# Tuning a helical minibinder against an NTF2 domain

The surface this binder covers is part helix and part sheet. The helices present a mixture of hydrophobic, polar and charged side chains, the neighboring strands add aromatic and aliphatic ones, and a glutamine-bearing loop lies at the edge. It belongs to an NTF2 domain-containing protein from Acytosteliaceae.

Target sequence: MFNITSTTSTNGKDKDKEEANFKKQMDNVYLTSQTAEAFVKDNYYNFLDNDRSKLLRLYKENSMVLWNGTELRGLEKIEGLYRELPPTVHKVECYDAQYILGTNQQVTSMMITVSGKVTLAGQVTHQFQQTLVLTKDPVNQNFYLGNDCMRLTSTCT

The binder has 63 residues, arranged as a short N-terminal loop and two helices.

Starting sequence: MSFEKYTERQMQILLKISFAYHDYEYYIRQYRRARSDEERREYARKARETWEEIKRLMRELAQ

Modelled complex:
Amino acid sequence: MFNITSTTSTNGKDKDKEEANFKKQMDNVYLTSQTAEAFVKDNYYNFLDNDRSKLLRLYKENSMVLWNGTELRGLEKIEGLYRELPPTVHKVECYDAQYILGTNQQVTSMMITVSGKVTLAGQVTHQFQQTLVLTKDPVNQNFYLGNDCMRLTSTCT
Amino acid sequence: MSFEKYTERQMQILLKISFAYHDYEYYIRQYRRARSDEERREYARKARETWEEIKRLMRELAQ
């Protein structure tokens, strides 16, 4: 471990071992793909399929949804979409995540791409592709969906 | 392998850790590549501050 966070230590061996174990836990648990998987499975599609009021908490007034070609901006329009959307059951087949860097090389967002199948109203199953952009809110430091783009790909020409 | 459901609060903390860890790795890399003592000290400070924030978030997640 590169020692730029060194602190005063009364027992160097015990401190060094504890720090190494902590960093190893961090490396194993907080990979970008593991965080994205949790968001996709535990939050986004779970909320969309089972509790859309919780899904709406992921958006802000400056959020934009592009639902199968229809643009919806702001919370009122996005709520209207999910109120009118038939019941859904999603099966996520693939996902990828990539940080989006700002002008100063700091991460400003995480782009998550998802593909799979969605069944509408228990009747019709489509293939879908979706892009989610998680953006840090500079005011409250929490993350929200700045962009959400969904396409039913089985209906494309 | 065990898969656990995360609350909204826990998901926010995980996201904050993930982003902070990326920034930490960037600052470490810049520290190693620094060409002046001033630049090296600046990135060392940023890395240290970010590491302390990660530790704080980890404790918060455990609650």

The structures here are computed, and every verdict on binding is a prediction drawn from the modeled interface, with nothing measured. Each round mutates the current lead, meaning the best binder so far.

## 1. Y21F

Y21F versus the starting design: the predicted advantage in binding goes to the variant. On helix 1, the tyrosine hydrogen-bonds to target K23 and D27 and rests against M26. Phenylalanine gives up those bonds and settles among target F22, M26 and L31, a greasy patch that probably suits a ring with no hydroxyl. Binder Y6 also gains a backbone hydrogen bond to target N43. Y21F is carried forward.

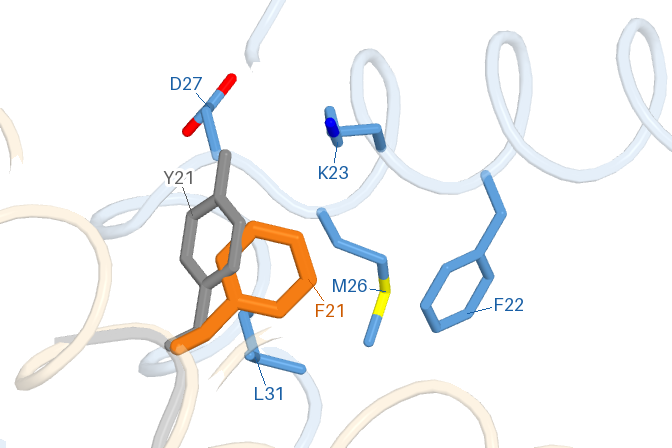
Y21F beside target F22, K23, M26, D27 and L31, with the old side chain gray, the new one orange and target residues blue. Here and below, any dashes link polar atoms that lie close in one sampled model; only those that persist from model to model count as bonds in the text.

## 2. D23I/E25T/I28F

Predicted affinity following D23I/E25T/I28F turns out lower. I23 finds target L31, but T25 drops the glutamate's hydrogen bond to target N28, and position 28 still has no steady partner. The binder shifts, separating its Q12 side chain from target F143 and its F19 from target S109. The new hydrophobic contact apparently cannot repay these losses, and the lead stays.

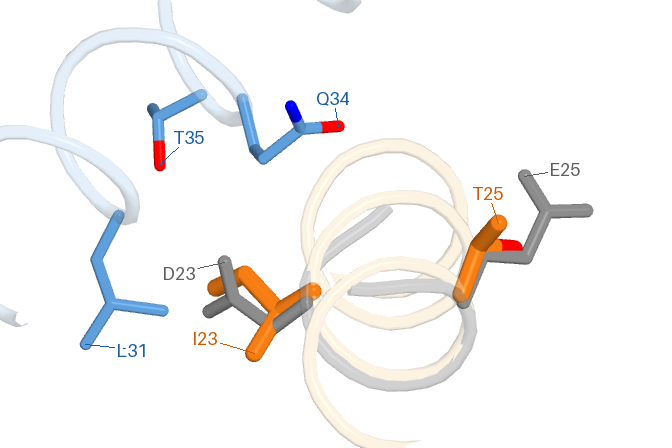
D23I and E25T near target L31, Q34 and T35, with the old binder laid onto the new pose.

## 3. Q12F/F19L

Relative to the current lead, Q12F/F19L is predicted to strongly disfavor complex formation. In the lead, Q12 lies against target N142 and F143 and hydrogen-bonds to the F143 backbone, while F19 nestles among target Y99, V107, S109, M110 and F143. Phenylalanine cannot make that side-chain bond, and leucine fills less space. Either could matter, but the variant cannot be placed reliably on the target. It is dropped.

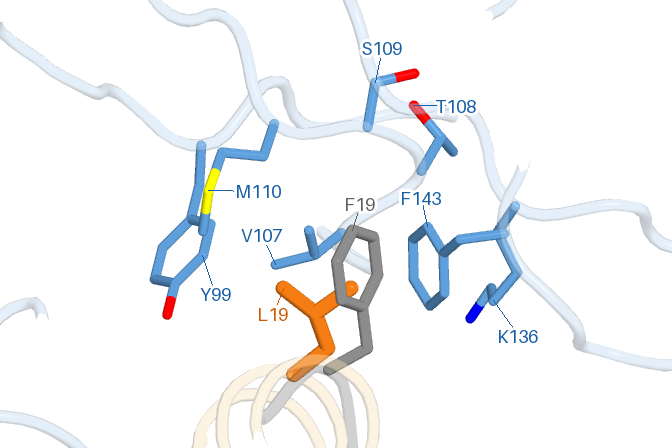
F19L among target Y99, V107, S109, M110 and F143.

## 4. M1L/F19L/F21Y

Computationally, the binder carrying M1L/F19L/F21Y binds far less favorably than the current lead. In a shifted pose, L19 still reaches target Y99, V107 and F143 but misses S109 and M110. Y21 loses target F22 without recovering its original hydrogen bonds, and position 1 hardly participates before or after. An underfilled site at 19 is a plausible cause, though undoing round 1 may contribute. None is kept.

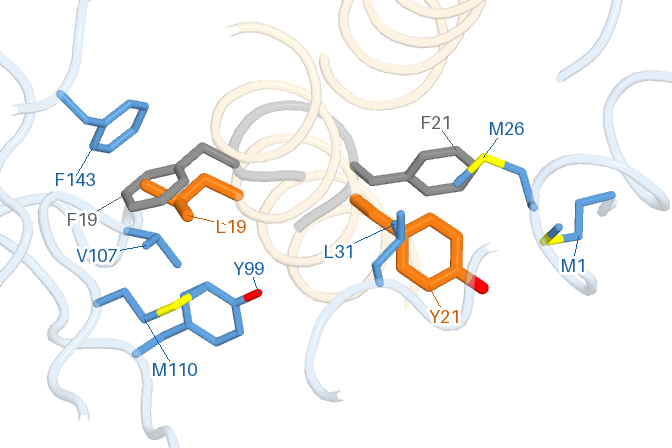
F19L and F21Y with target M26, L31, Y99, V107, M110 and F143.

## 5. R32Q

R32Q versus the current lead is a tie in predicted binding. Neither side chain makes a lasting contact with the target, which likely explains why removing the charge matters so little. The lead keeps R32.

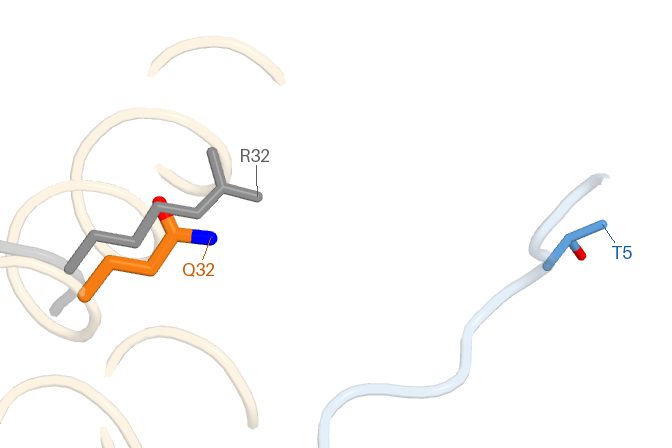
R32Q near target T5.

## 6. H22G

Modeled affinity after H22G turns out much lower. The histidine ring on helix 1 leans on target Y99 and V107, which glycine only grazes. As the binder moves, its D23 gains a hydrogen bond to the target V107 backbone and its Y6 loses the one to target N43. With these neighbors, removing the ring seems to sacrifice packing that nothing replaces. The lead is unchanged.

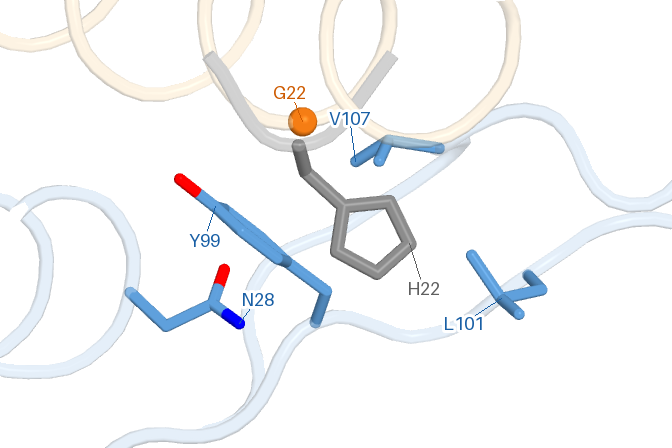
H22G beside target Y99, L101 and V107.

## 7. S18L/H22G/Y26S

Relative to the current lead, S18L/H22G/Y26S is expected to favor complex formation. L18 trades serine's side-chain hydrogen bond to target Y99 for packing against T32, T35, Y99 and M110, while keeping its backbone bond. G22 now makes its own backbone hydrogen bond to target Y99, and S26 bonds to the backbone of target Q105, a residue the tyrosine simply leaned on.

The binder resettles, bringing its F19 onto target L134 and bonding its D23 to the target V107 backbone, at the cost of some contacts nearer its N-terminus. Since H22G alone does badly, context matters: leucine may supply the missing bulk while the smaller residues let the helix approach. All three are carried forward.

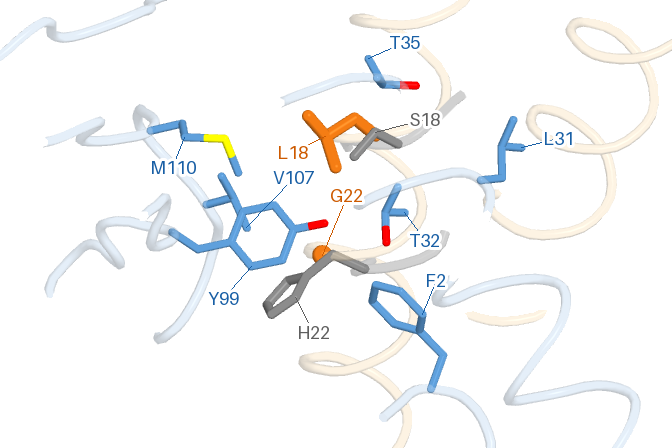
S18L and H22G with target T32, T35, Y99, V107 and M110.

## 8. F21L

In the computation, the F21L binder binds less favorably than the current lead. F21 now lies against target N28, whereas leucine only brushes L31 and Y99. Binder L15 picks up target L134 as binder F19 lets go of it, and other gains along the helix do not rescue the variant. The ring's reach probably helps here, and F21 stays.

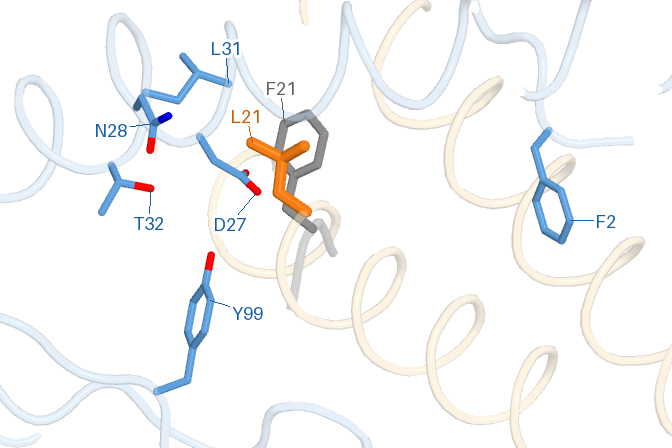
F21L near target N28, L31, T32 and Y99.

## 9. F3L/K5E

F3L/K5E versus the current lead: predicted binding is about even. Both original loop residues merely skim target D42, with F3 also near target N46, and neither replacement holds a contact. The pose adjusts so that binder T7 and M11 meet target F47, while packing on target A38 and T32 is lost. The exchanges appear to cancel, and the lead stands.

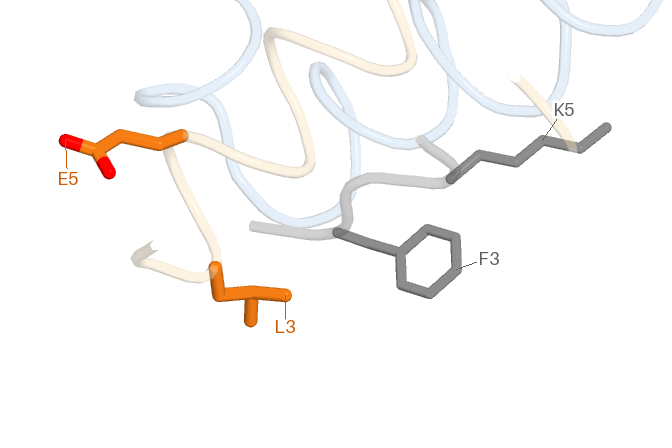
F3L and K5E, with the old binder laid onto the new pose and no target residue close enough to draw.

## 10. Y27W

Computed affinity following Y27W is essentially unchanged. Tryptophan keeps the packing against target Q106 but loses tyrosine's hydrogen bond to it. A shift brings binder Y24, I28 and A47 into contact with target F2, which may compensate. Y27 is retained.

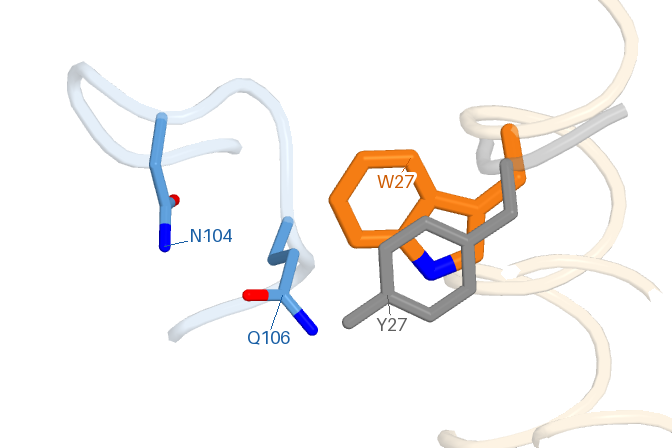
Y27W beside target N104 and Q106.

## 11. Q12V/Y24S/Q30K

Compared with the current lead, Q12V/Y24S/Q30K is predicted to disfavor the complex heavily. No trustworthy pose emerges, so only the lead's contacts offer clues. There, Y24 has no steady partner and Q30 just grazes target N104 and Q105. Suspicion falls on Q12V, since valine cannot reproduce the hydrogen bond to the target F143 backbone, but its effect is not isolated. The set is discarded.

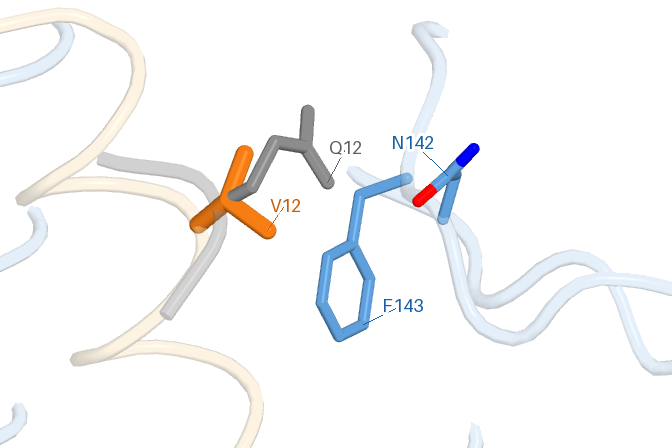
Q12V next to target N142 and F143.

## 12. E4S/F19I/E25R

Computationally, the E4S/F19I/E25R binder fares far worse than the current lead. Its placement is uncertain, but two of the mutations alter established contacts. Serine cannot keep E4's salt bridge to target K54, and β-branched isoleucine is probably a poor substitute for the ring lying against target V107, S109, M110, L134 and F143. E25 has no stable contact to lose. The lead holds.

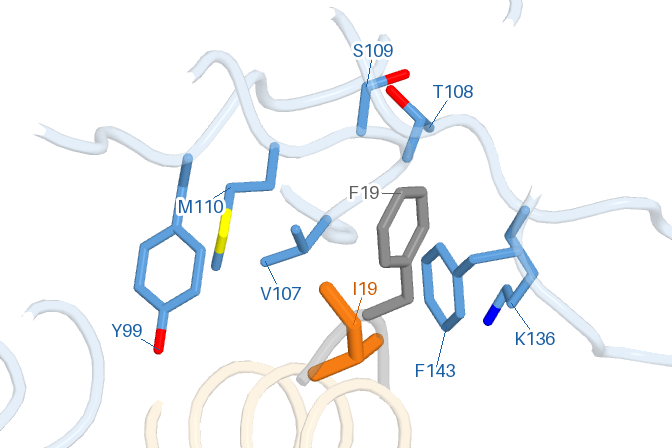
F19I among target V107, S109, M110 and F143.

## 13. S26Y/R32E

S26Y/R32E versus the current lead: a large predicted binding advantage to the lead, which stays. Tyrosine rests on target Q105 and Q106 but forfeits serine's hydrogen bond to the Q105 backbone, and E32 loses a glancing contact with target S6. The pose changes, taking binder L14 off target T35. Given the earlier tolerance of R32Q, bulk at 26 is the likelier problem in this background, though the new negative charge could also count.

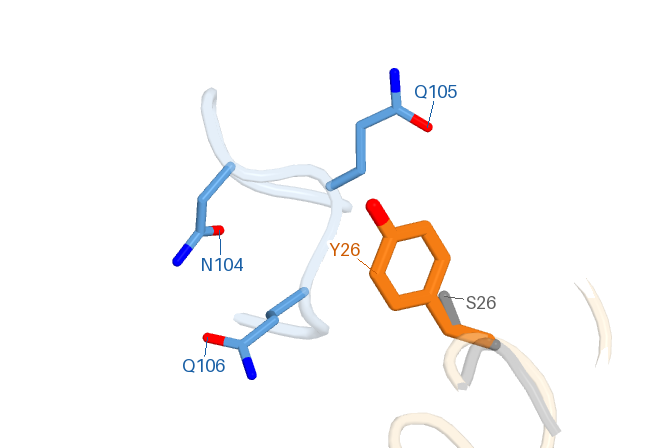
S26Y by target N104, Q105 and Q106, with the old binder laid onto the new pose.

## 14. L18S/G22H/E25Q

Predicted affinity after L18S/G22H/E25Q comes out lower. S18 regains its side-chain hydrogen bond to target Y99, and H22 again sits on target Y99 and V107, but leucine's packing against target T32 and M110 disappears. Binder F19 also leaves target L134, while Q25 scarcely reaches target D27. This suggests that, alongside S26, the bulk is better placed at 18 than at 22. The lead keeps L18, G22 and E25.

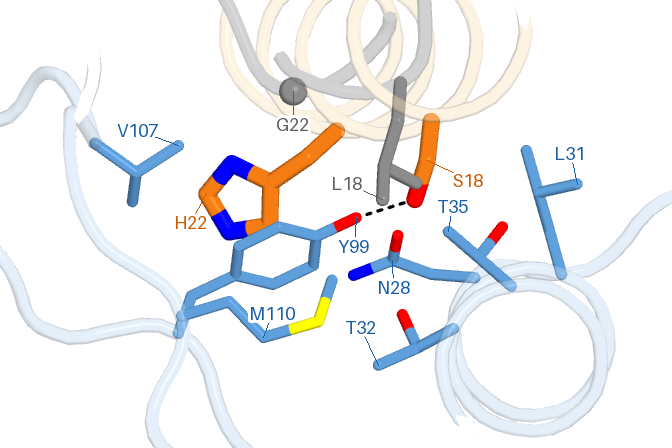
L18S and G22H with target L31, T32, T35, Y99, V107 and M110.

## 15. Q12S/F19P

Relative to the current lead, Q12S/F19P sharply disfavors complex formation in the model. There is no dependable pose to inspect. Serine is probably too short to reach the target F143 backbone as glutamine does, and proline both removes the ring from the hydrophobic site around target M110 and is likely to distort helix 1. Neither is adopted.

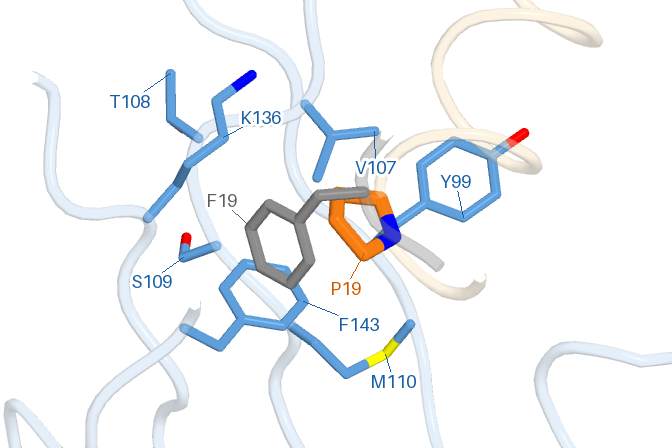
F19P among target Y99, V107, M110 and F143.

## 16. K5I

The K5I binder is computed to bind much less favorably than the current lead. The loop lysine only brushes target D42, and isoleucine finds no regular partner. The binder shifts and its W51 meets target Q25, but these contacts do not explain so large a drop, particularly as K5E was tolerated in round 9. K5 stays.

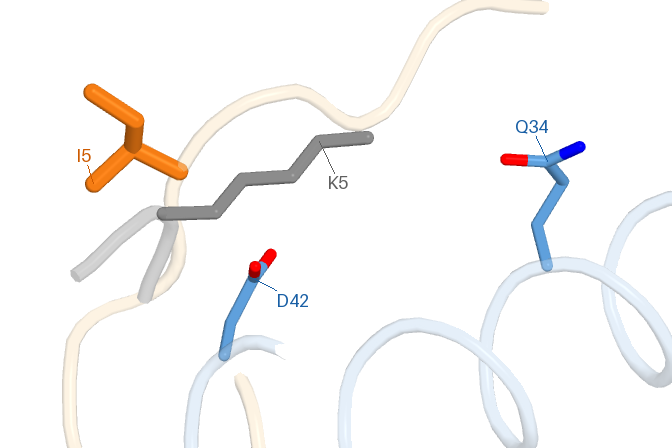
K5I near target Q34 and D42.

## 17. K55E/M58R

K55E/M58R versus the current lead: the variant has the predicted advantage in binding. Both positions are on helix 2. Where methionine hardly reaches target L31, R58 lies against it and hydrogen-bonds to target N28, a natural fit for a long aliphatic stem with a polar tip. E55 comes just within reach of target K24 and N28, and may suit that lysine better than the unengaged K55 does.

Helix 1 also resettles, with binder Q12, L14 and L15 gaining packing on target F143, L31 and T35, respectively. Neither mutation is tested alone, and both are carried forward.

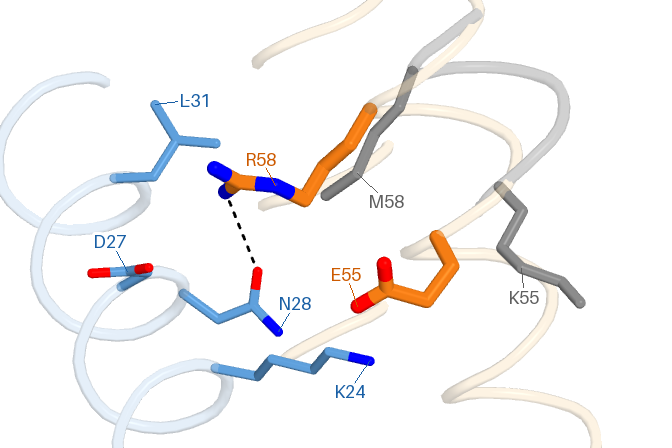
K55E and M58R with target K24, D27, N28 and L31.

## 18. L14R/Y24F

Modeled affinity following L14R/Y24F turns out far lower. L14 covers target L31 and T35, whereas arginine makes no sustained contact. F24 does engage target Q25 and M26, but in the altered pose binder E4 leaves target F47, and binder Y6 and M11 leave target A38. Putting a charge in place of a packed leucine is the more likely cause. The pair is rejected.

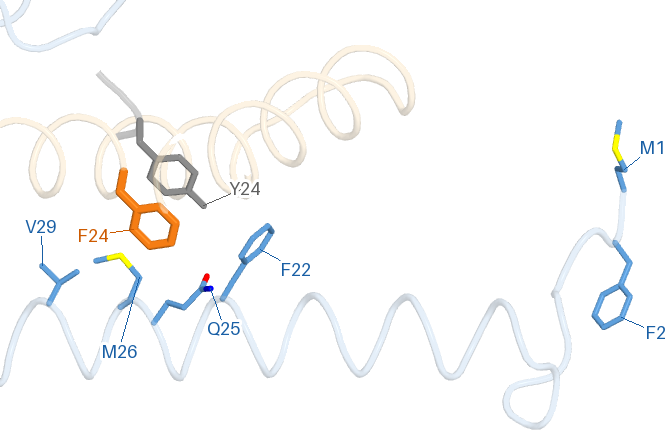
Y24F near target F2, F22, Q25 and M26.

## The resulting design

The best design is the lead from round 17, carrying S18L/Y21F/H22G/Y26S/K55E/M58R. It is predicted to bind far better than the starting design, and its interface is modeled with confidence.

Final sequence: MSFEKYTERQMQILLKILFAFGDYESYIRQYRRARSDEERREYARKARETWEEIERLRRELAQ

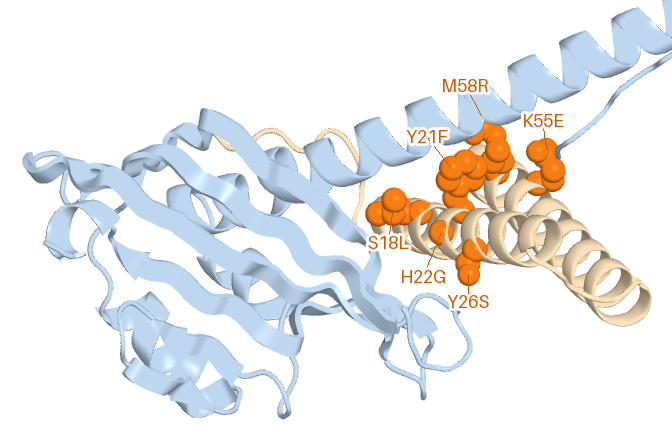
The whole final complex, with the target pale blue, the binder pale orange and side chains that differ from the start as orange spheres.

## What this target wants from a binder

The predictions favor a hydrophobic core along binder helix 1: leucine at 14 against target L31 and T35, leucine at 18 between the target's helix and Y99, and phenylalanine at 19 against target M110, L134 and F143. Every variant replacing F19 does much worse, although each carries other mutations. At 21, which ends up against target N28, V29 and T32, single mutations favor phenylalanine over both tyrosine and leucine.

Around that core, they favor polar groups that reach the target's backbone, from binder Q12 to target F143 and from binder S26 to target Q105. Glycine at 22 is favored in combination with L18 and S26. On helix 2, the preferred pair is E55 with R58, facing target K24, N28 and L31. The final model also has salt bridges from binder E4 and E8 to target K54 and R57.

The predictions argue against shrinking the binder's rings at 19 and 21, replacing Q12, charging position 14, introducing G22 alone, or restoring bulk at 26 alongside that glycine. Binder positions 3, 27 and 32 accept some substitutions without gain, but K5I warns that a residue with little contact is not automatically free to change.